# Shaping a minibinder against the ribonuclease VapC

The surface we are looking at belongs to the ribonuclease VapC from Microbacteriaceae. It is a patch of helices, bordered by a loop and the start of a strand, and a 64-residue minibinder covers it mainly with its first helix.

Here is the target: MGVIYLDSCVVIHAVEDDGPIGQGMRQRLADLGDEQAAISSLVKLECLVGPLRSGDLALADHYRRAFEQFALVEVGDAQYIRAAELRARHGIKTPDALHLAAAQGAGCRQLWTADSRLAAVSHGLAVDLLQAAEKTPDDRL

And here is the starting binder: MSEAARRNRIARLIFLIWDLARRLAKAKSPEERDAIIEEMRKLAKDNPELRELVEEILEAARRQ

Backbone model:
Amino acid sequence: MGVIYLDSCVVIHAVEDDGPIGQGMRQRLADLGDEQAAISSLVKLECLVGPLRSGDLALADHYRRAFEQFALVEVGDAQYIRAAELRARHGIKTPDALHLAAAQGAGCRQLWTADSRLAAVSHGLAVDLLQAAEKTPDDRL
Amino acid sequence: MSEAARRNRIARLIFLIWDLARRLAKAKSPEERDAIIEEMRKLAKDNPELRELVEEILEAARRQ
Repeated sequence: MGVIYLDSCVVIHAVEDDGPIGQGMRQRLADLGDEQAAISSLVKLECLVGPLRSGDLALADHYRRAFEQFALVEVGDAQYIRAAELRARHGIKTPDALHLAAAQGAGCRQLWTADSRLAAVSHGLAVDLLQAAEKTPDDRL
Repeated sequence: MSEAARRNRIARLIFLIWDLARRLAKAKSPEERDAIIEEMRKLAKDNPELRELVEEILEAARRQ
């Protein structure tokens, strides 16, 4: 049974996007089967900033209920040091480096994101869920 | 069903309930509003884990 780390953009789309992108993210979560979805406290932070800034306490409460369904992976000192190495090597922003370090430190099978740049530097760990939907055997129209 | 699969299913239903809550807040007629409420009550009946969440949303909607 594997662990799938969800970065903040995936959770935000799944909760707040009522269009095709949000529907797709929710379907991918439904299709996990026996794999464990996981987040970190950084995901919680990033998801809650918007609702708290706007005073949308109902949305903030809804996020907290969703977080209860996910495993929580650690972002401790080791992850911060690893994130510094990732930033030095790839020039990615601190939040992205911490997401990647958290997923690596927890031994996650995949990190799900909507960010193709994060996917590109991750050596196969991070999967851009938006790009995965564009490839078909028939070519595009 | 494994514990992970159960949690994943509940997470999907939590997202669906939030979508219904947004639609309830935007409903333009009593008929549309009642239909959304009925759908939420059915979800709570079929999924006891979600009953408190649904009750809180419906209570908040009545206070408007």

Every structure and outcome you will meet is a computational prediction, untested in the lab. Each step mutates the best design so far, which we call the template, and is compared with it.

## 1. Ala4Leu, Asn8Leu and Arg22Gln

We begin with three binder residues. Ala4 rests on the target's Gln36, Asn8 touches Leu32 and hydrogen-bonds to the backbone of Gly33 and Glu35, and Arg22 bonds to the backbone of Val15. With Ala4Leu, Asn8Leu and Arg22Gln, predicted binding is much weaker, and the binder cannot be placed reliably. Leucine cannot make asparagine's side-chain hydrogen bonds, which may matter, but any of the three could be responsible. The template stays.

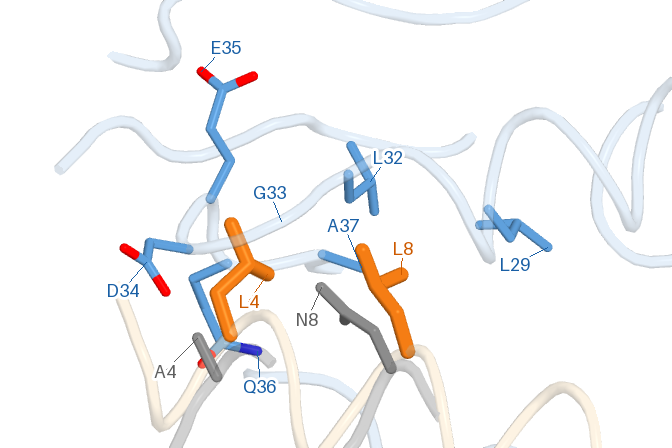
Asn8Leu and Ala4Leu, overlaid on the earlier pose near target Leu32 to Gln36, with old side chains gray, new ones orange and target residues blue. These views use one predicted model apiece and draw its polar contacts as dashes; the text counts only contacts that most of the models share.

## 2. Ala11Leu

The binder's Ala11 sits midway along the contact surface, against the target's Gln69 and Phe70. Ala11Leu makes predicted binding much stronger. Leucine keeps those neighbors and also reaches Leu29 and Ala66, so it probably fills a hydrophobic hollow that a methyl group leaves open. That appears to outweigh the loosening of binder Ile14 from target His62. This is our new template.

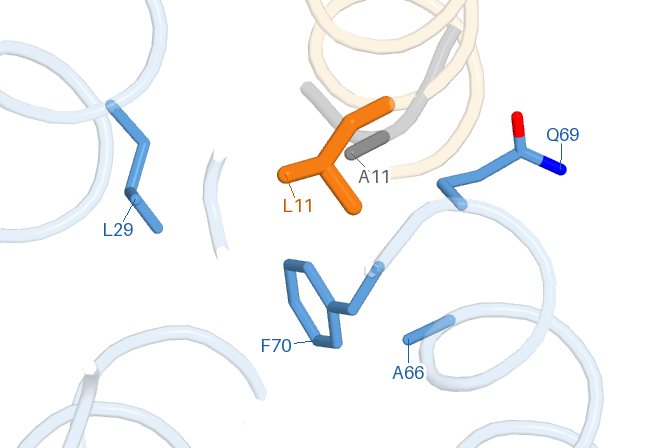
Ala11Leu among target Leu29, Ala66, Gln69 and Phe70.

## 3. Arg12Lys

Next door, Arg12 lies against the target's Ala30, and Arg12Lys keeps the positive charge on a slimmer side chain. Predicted binding is stronger, so we carry the lysine forward. It touches the same alanine, and the contacts offer no explanation for the gain.

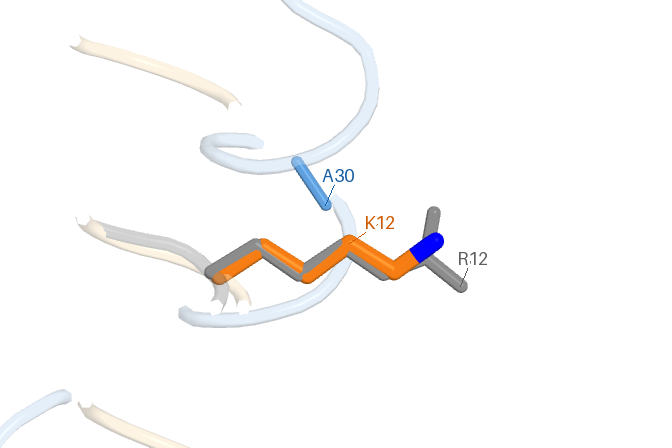
Arg12Lys beside target Ala30.

## 4. Ala4Val

Now Ala4Val, at the residue resting on target Gln36. The result is weaker predicted binding, and we keep alanine. Valine touches Asp34 and Glu35 as well as Gln36, so more contact need not mean a better design. Its branched shape may sit awkwardly against this polar loop, and it favors a helix less than alanine does.

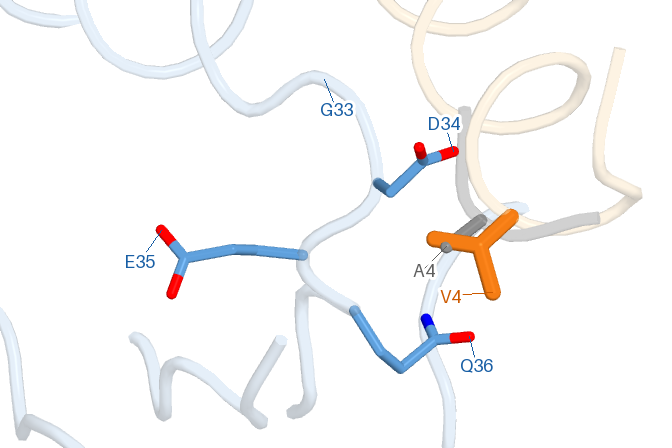
Ala4Val against target Gly33, Asp34, Glu35 and Gln36.

## 5. Trp18Asp

The binder's Trp18 spreads across the target's Val15, His62 and Arg65. After Trp18Asp, binding is predicted to be weaker. The aspartate hydrogen-bonds to His62 but leaves the other partners, and binder Glu56 loses its salt bridge to Arg65. A small charged group seems a poor substitute for a broad ring here, and tryptophan stays.

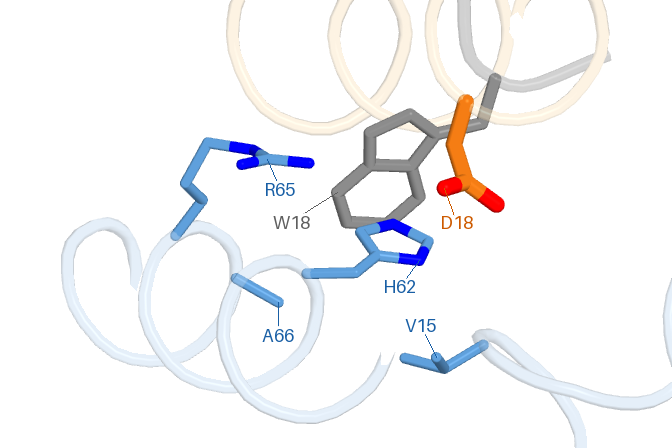
Trp18Asp with target Val15, His62, Arg65 and Ala66.

## 6. Ala5Gln, Arg23Ala and Leu53Met

Ala5 only grazes the target's Gly33 and Asp34, Arg23 has no lasting partner on the target, and Leu53, on the binder's third helix, leans on Arg65. Together, Ala5Gln, Arg23Ala and Leu53Met give stronger predicted binding, and all three enter the template.

Gln5 hydrogen-bonds to Asp34, Ala23 remains out of contact, and Met53 still lies on Arg65. Binder Ile14 also settles against Arg65 and Gln69, while Trp18 trades Arg65 for Ala58. The added bond and the repacking are both plausible contributors, and this step cannot separate them.

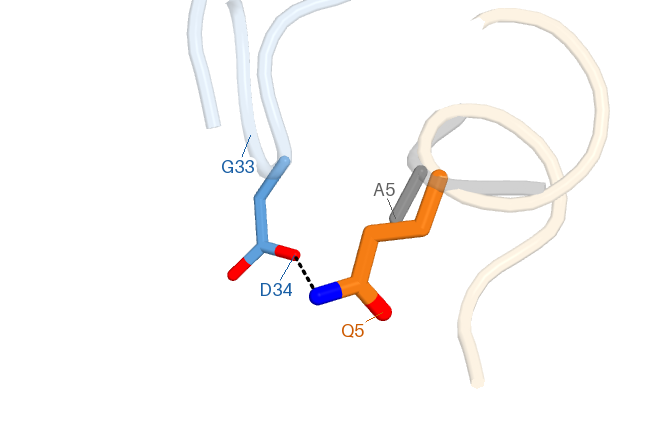
Ala5Gln next to target Gly33 and Asp34.

## 7. Arg22Phe

In this template, Arg22 forms a salt bridge with the target's Asp18, though it also lies near the positive Arg26. What does Arg22Phe do? Predicted binding becomes much weaker, and arginine is retained. The ring touches Glu16, Asp17, Asp18 and Arg26, but cannot pair with a charge, a likely drawback in such an acidic spot. Binder Leu11 also slips away from Leu29 and Ala66.

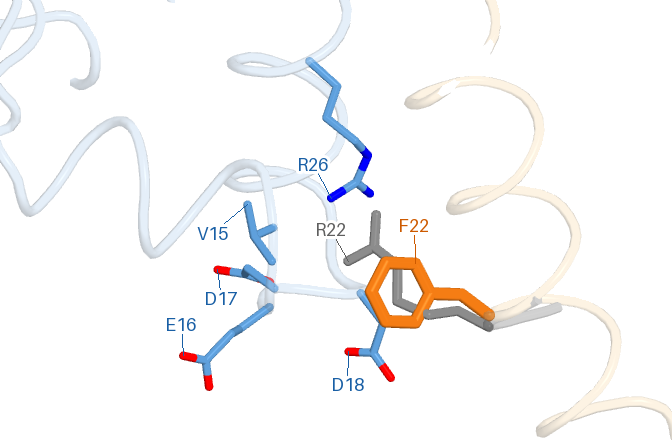
Arg22Phe near target Glu16, Asp17, Asp18 and Arg26, with the old binder overlaid on the new pose.

## 8. Met53Trp

Met53 lies along the target's Arg65, and Met53Trp puts a large, rigid ring there. This weakens predicted binding, leaving the template as it is. Tryptophan keeps Arg65 and adds a hydrogen bond to Asp61, but binder Glu56 now sits close to that same acid, and Lys12 leaves Ala30. Charge repulsion and a shifted fit may cost more than the bond returns.

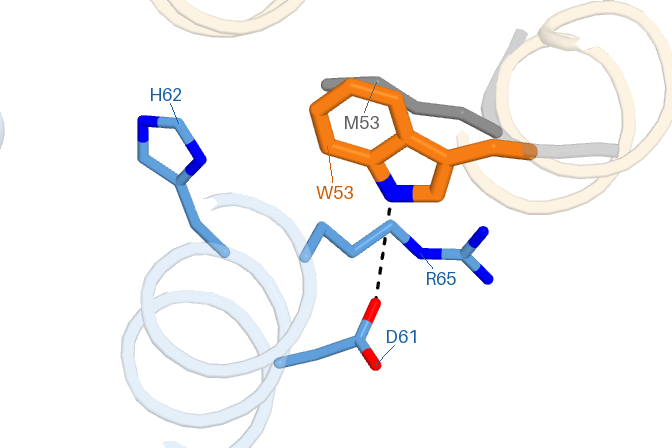
Met53Trp with target Asp61, His62 and Arg65.

## 9. Phe15Leu, Trp18Tyr and Glu56Asp

Phe15 nestles among the target's Ala14, Val15, Arg26 and Leu29. Trp18 now covers Ala58, Leu59 and His62, and Glu56 pairs with Arg65. Phe15Leu, Trp18Tyr and Glu56Asp shrink all three, and predicted binding comes out weaker. Asp56 keeps the salt bridge, but Leu15 misses Leu29, and Tyr18 gives up Ala58 and Leu59 for Val15 and a bond to the His62 backbone. Reduced hydrophobic coverage may be the shared cause. We keep none of them.

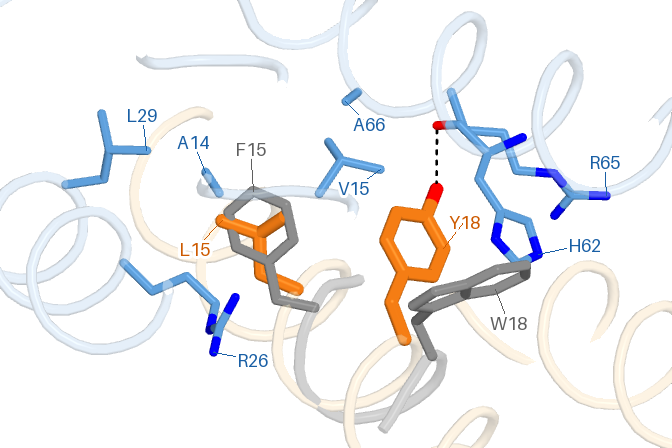
Phe15Leu and Trp18Tyr amid target Ala14, Val15, Arg26, Leu29 and His62.

## 10. Arg7Gln, Ile10Met and Met53Arg

Arg7 hydrogen-bonds to the target's Gln36 and, like Ile10, touches Gln69, while Met53 rests on Arg65. The combination of Arg7Gln, Ile10Met and Met53Arg has much weaker predicted binding and is set aside. Gln7 holds Gln36 but loses Gln69, which Met10 still touches. Arg53 bonds with Asp61 and His62, yet brings its charge up against Arg65. That repulsion is one suspect, and another is the withdrawal of binder Leu11 from Leu29 and Ala66.

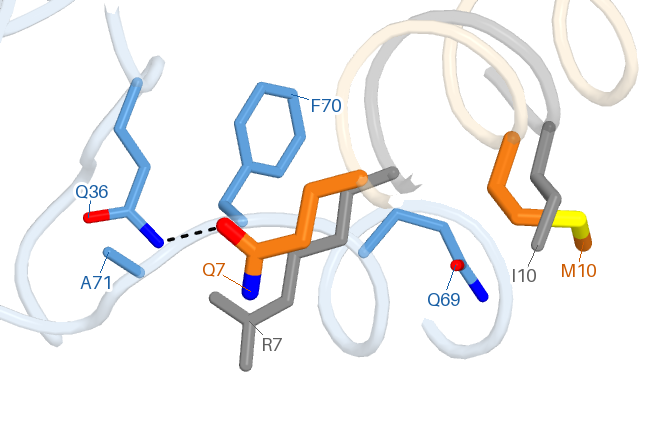
Arg7Gln and Ile10Met near target Gln36, Gln69, Phe70 and Ala71.

## 11. Ala4Tyr, Leu11His and Ile14Phe

Here Ala4Tyr, Leu11His and Ile14Phe introduce three rings. In the template, Ala4 meets the target's Asp34 and Gln36, Leu11 occupies the hollow by Leu29 and Phe70, and Ile14 touches Arg65 and Gln69. Predicted binding is far weaker, with no dependable docking arrangement, so the template stands. Crowding, or a polar histidine in a greasy site, could be to blame.

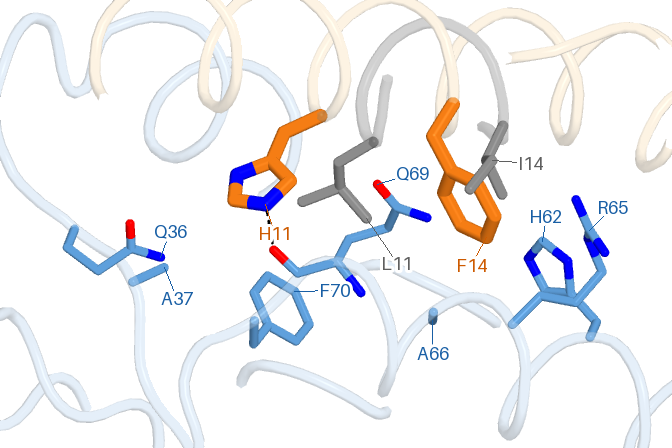
Leu11His and Ile14Phe with target His62, Arg65, Ala66, Gln69 and Phe70.

## 12. Ala4Thr

Ala4Thr places a hydroxyl where alanine meets target Asp34 and Gln36. We get much weaker predicted binding, and alanine remains. Threonine reaches Met1 and hydrogen-bonds to Gln36, but binder Arg7 loses its own bond to that glutamine, and Phe15 leaves Val15. Threonine branches close to the backbone, as valine does, which suggests that this shape suits the position poorly.

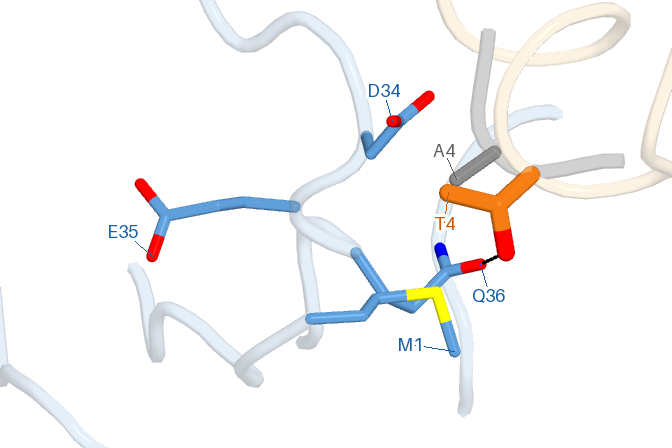
Ala4Thr beside target Met1, Asp34, Glu35 and Gln36.

## 13. Met53Leu

Met53Leu returns the starting residue to the spot against target Arg65. Predicted binding is much weaker, so methionine stays. Leucine still touches Arg65, but binder Ile14 loses Arg65 and Gln69, Trp18 loses Ala58, and Glu56 nears the like-charged Asp61. With this mutation isolated, we have evidence that Met53 contributes in step 6, perhaps because its flexible chain lets neighboring residues settle.

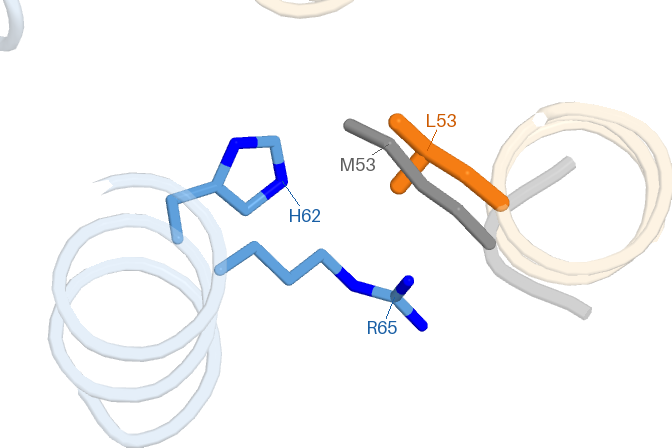
Met53Leu next to target His62 and Arg65.

## 14. Arg7Lys, Leu11Ser and Ile14Val

Arg7, Leu11 and Ile14 all border the target's Gln69, with Arg7 also holding Gln36 and Leu11 reaching Leu29. Under Arg7Lys, Leu11Ser and Ile14Val, predicted binding turns far weaker and the binder's position becomes uncertain. Serine would leave the hydrophobic hollow unfilled, which fits step 2, although the other mutations may share the blame. Nothing is carried forward.

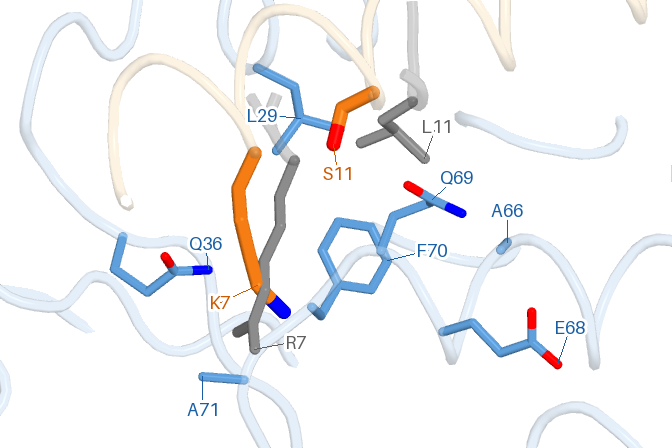
Leu11Ser and Arg7Lys near target Leu29, Gln36, Ala66, Gln69 and Phe70.

## 15. Ala4Lys, Arg22Lys and Glu56Asp

Ala4Lys changes the residue against target Asp34 and Gln36, while Arg22Lys and Glu56Asp alter the salt-bridge partners of Asp18 and Arg65. The variant is predicted to bind much more weakly, and we pass it over. Both bridges survive, and Lys4 keeps alanine's neighbors. Binder Arg7 leaves Gln69 and binder Asp19 approaches target Asp18, but these shifts hardly account for so large a drop.

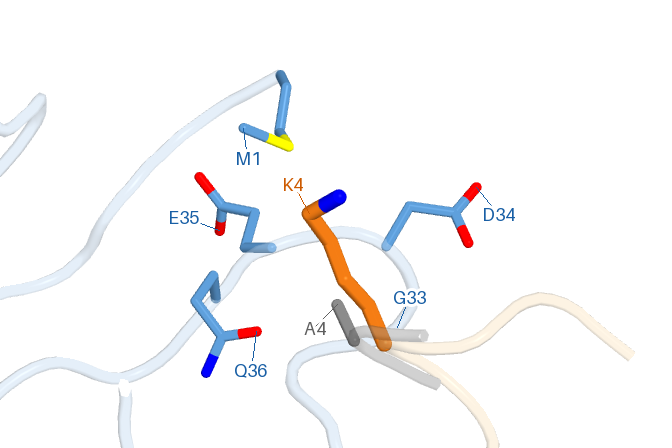
Ala4Lys by target Met1, Gly33, Asp34, Glu35 and Gln36.

## 16. Ala4Ser, Asn8Met and Glu56Ser

Ala4 rests on the target's loop, Asn8 hydrogen-bonds to that loop's backbone, and Glu56 pairs with Arg65. Ala4Ser, Asn8Met and Glu56Ser leave predicted binding much weaker, and the template is unchanged. Ser4 finds the Glu35 backbone, but Met8 merely brushes its surroundings and Ser56 makes no salt bridge. Binder Arg7 also releases Gln36. Losing polar anchors on both helices is a likely explanation.

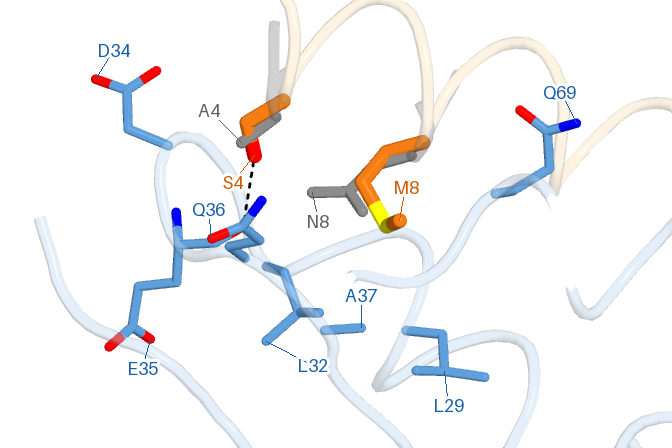
Asn8Met and Ala4Ser near target Leu29, Leu32, Asp34, Glu35 and Gln36.

## 17. Ile10Leu

Ile10 touches the target's Gln69, and Ile10Leu simply moves the branch in its side chain. Weaker predicted binding follows, so we hold on to isoleucine. Leucine meets the same glutamine, and nothing in the contacts tells us why it does less well.

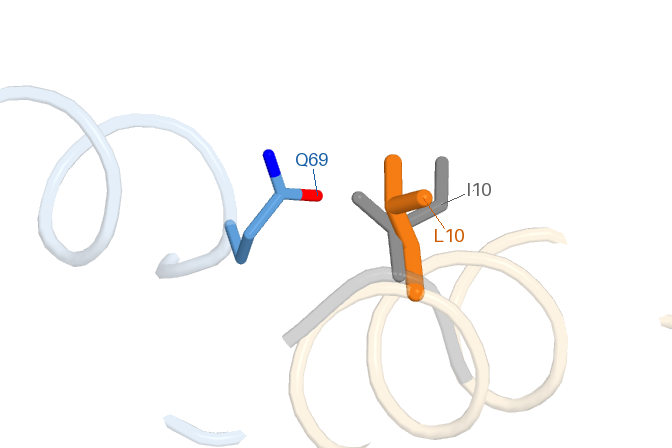
Ile10Leu beside target Gln69.

## 18. Phe15Ala, Trp18Ile and Asn47Ser

Phe15 covers the target around Val15 and Leu29, Trp18 covers it around Leu59 and His62, and Asn47, in a binder loop, has no regular target partner. With Phe15Ala, Trp18Ile and Asn47Ser, the prediction is for much weaker binding, and no convincing complex emerges. Removing both aromatic rings probably strips away much of the packing surface, though their separate effects are unknown. The template stays.

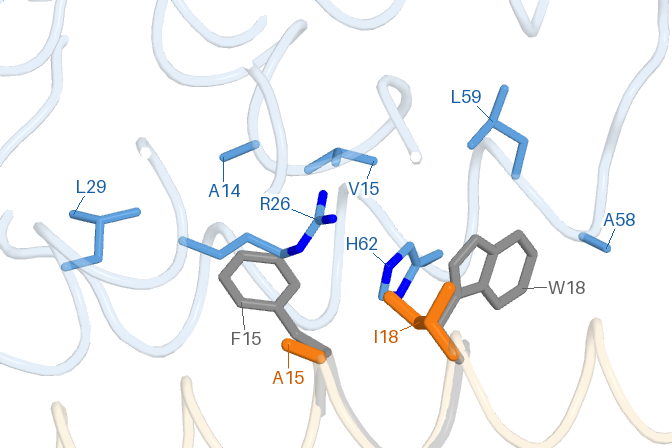
Phe15Ala and Trp18Ile, overlaid on the earlier pose, with target Val15, Leu29, Leu59 and His62.

## 19. Ile14Met

Ile14 lies against the target's Arg65 and Gln69, and Ile14Met offers a longer, unbranched chain. Predicted binding is weaker, and isoleucine is kept. Methionine retains both partners, but binder Trp18 loses Ala58 and Leu59, and Glu56 moves near Asp61. The cost may therefore come from disturbing its neighbors.

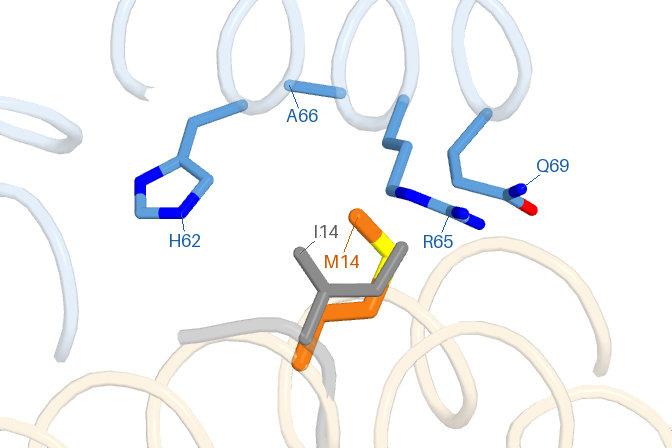
Ile14Met with target His62, Arg65, Ala66 and Gln69.

## What this target wants from a binder

The best design is the template from step 6, carrying Ala5Gln, Ala11Leu, Arg12Lys, Arg23Ala and Leu53Met. Its interface is modelled with confidence, and its predicted binding is much stronger than the starting binder's.

Its sequence is: MSEAQRRNRILKLIFLIWDLARALAKAKSPEERDAIIEEMRKLAKDNPELREMVEEILEAARRQ

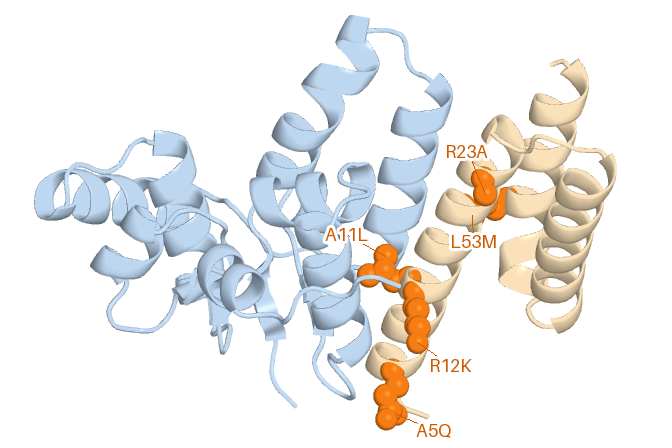
The final complex, with the target pale blue, the binder pale orange and side chains that differ from the start as orange spheres.

The predictions favor a hydrophobic center on the binder's first helix: leucine at 11 reaching target Leu29 and Phe70, phenylalanine at 15 over Ala14 and Val15, and tryptophan at 18 over Leu59 and His62. Alongside these, they prefer isoleucine at 10 and 14, lysine at 12, and a flexible methionine at 53 against target Arg65.

Around that center, the favored design uses polar partners. Binder Gln5, Arg7 and Asn8 hydrogen-bond to the target from Gly33 to Gln36, Arg22 pairs with target Asp18, and Glu56 with target Arg65. Of these, only Arg22 is mutated alone, so the case for the others is less direct, as it is for Phe15.

Finally, the predictions argue against replacing alanine at 4, especially with a branched residue, and against shrinking the central side chains or trading the charge at 22 for a ring. An added hydrogen bond or contact is no gain in itself, particularly when it displaces others.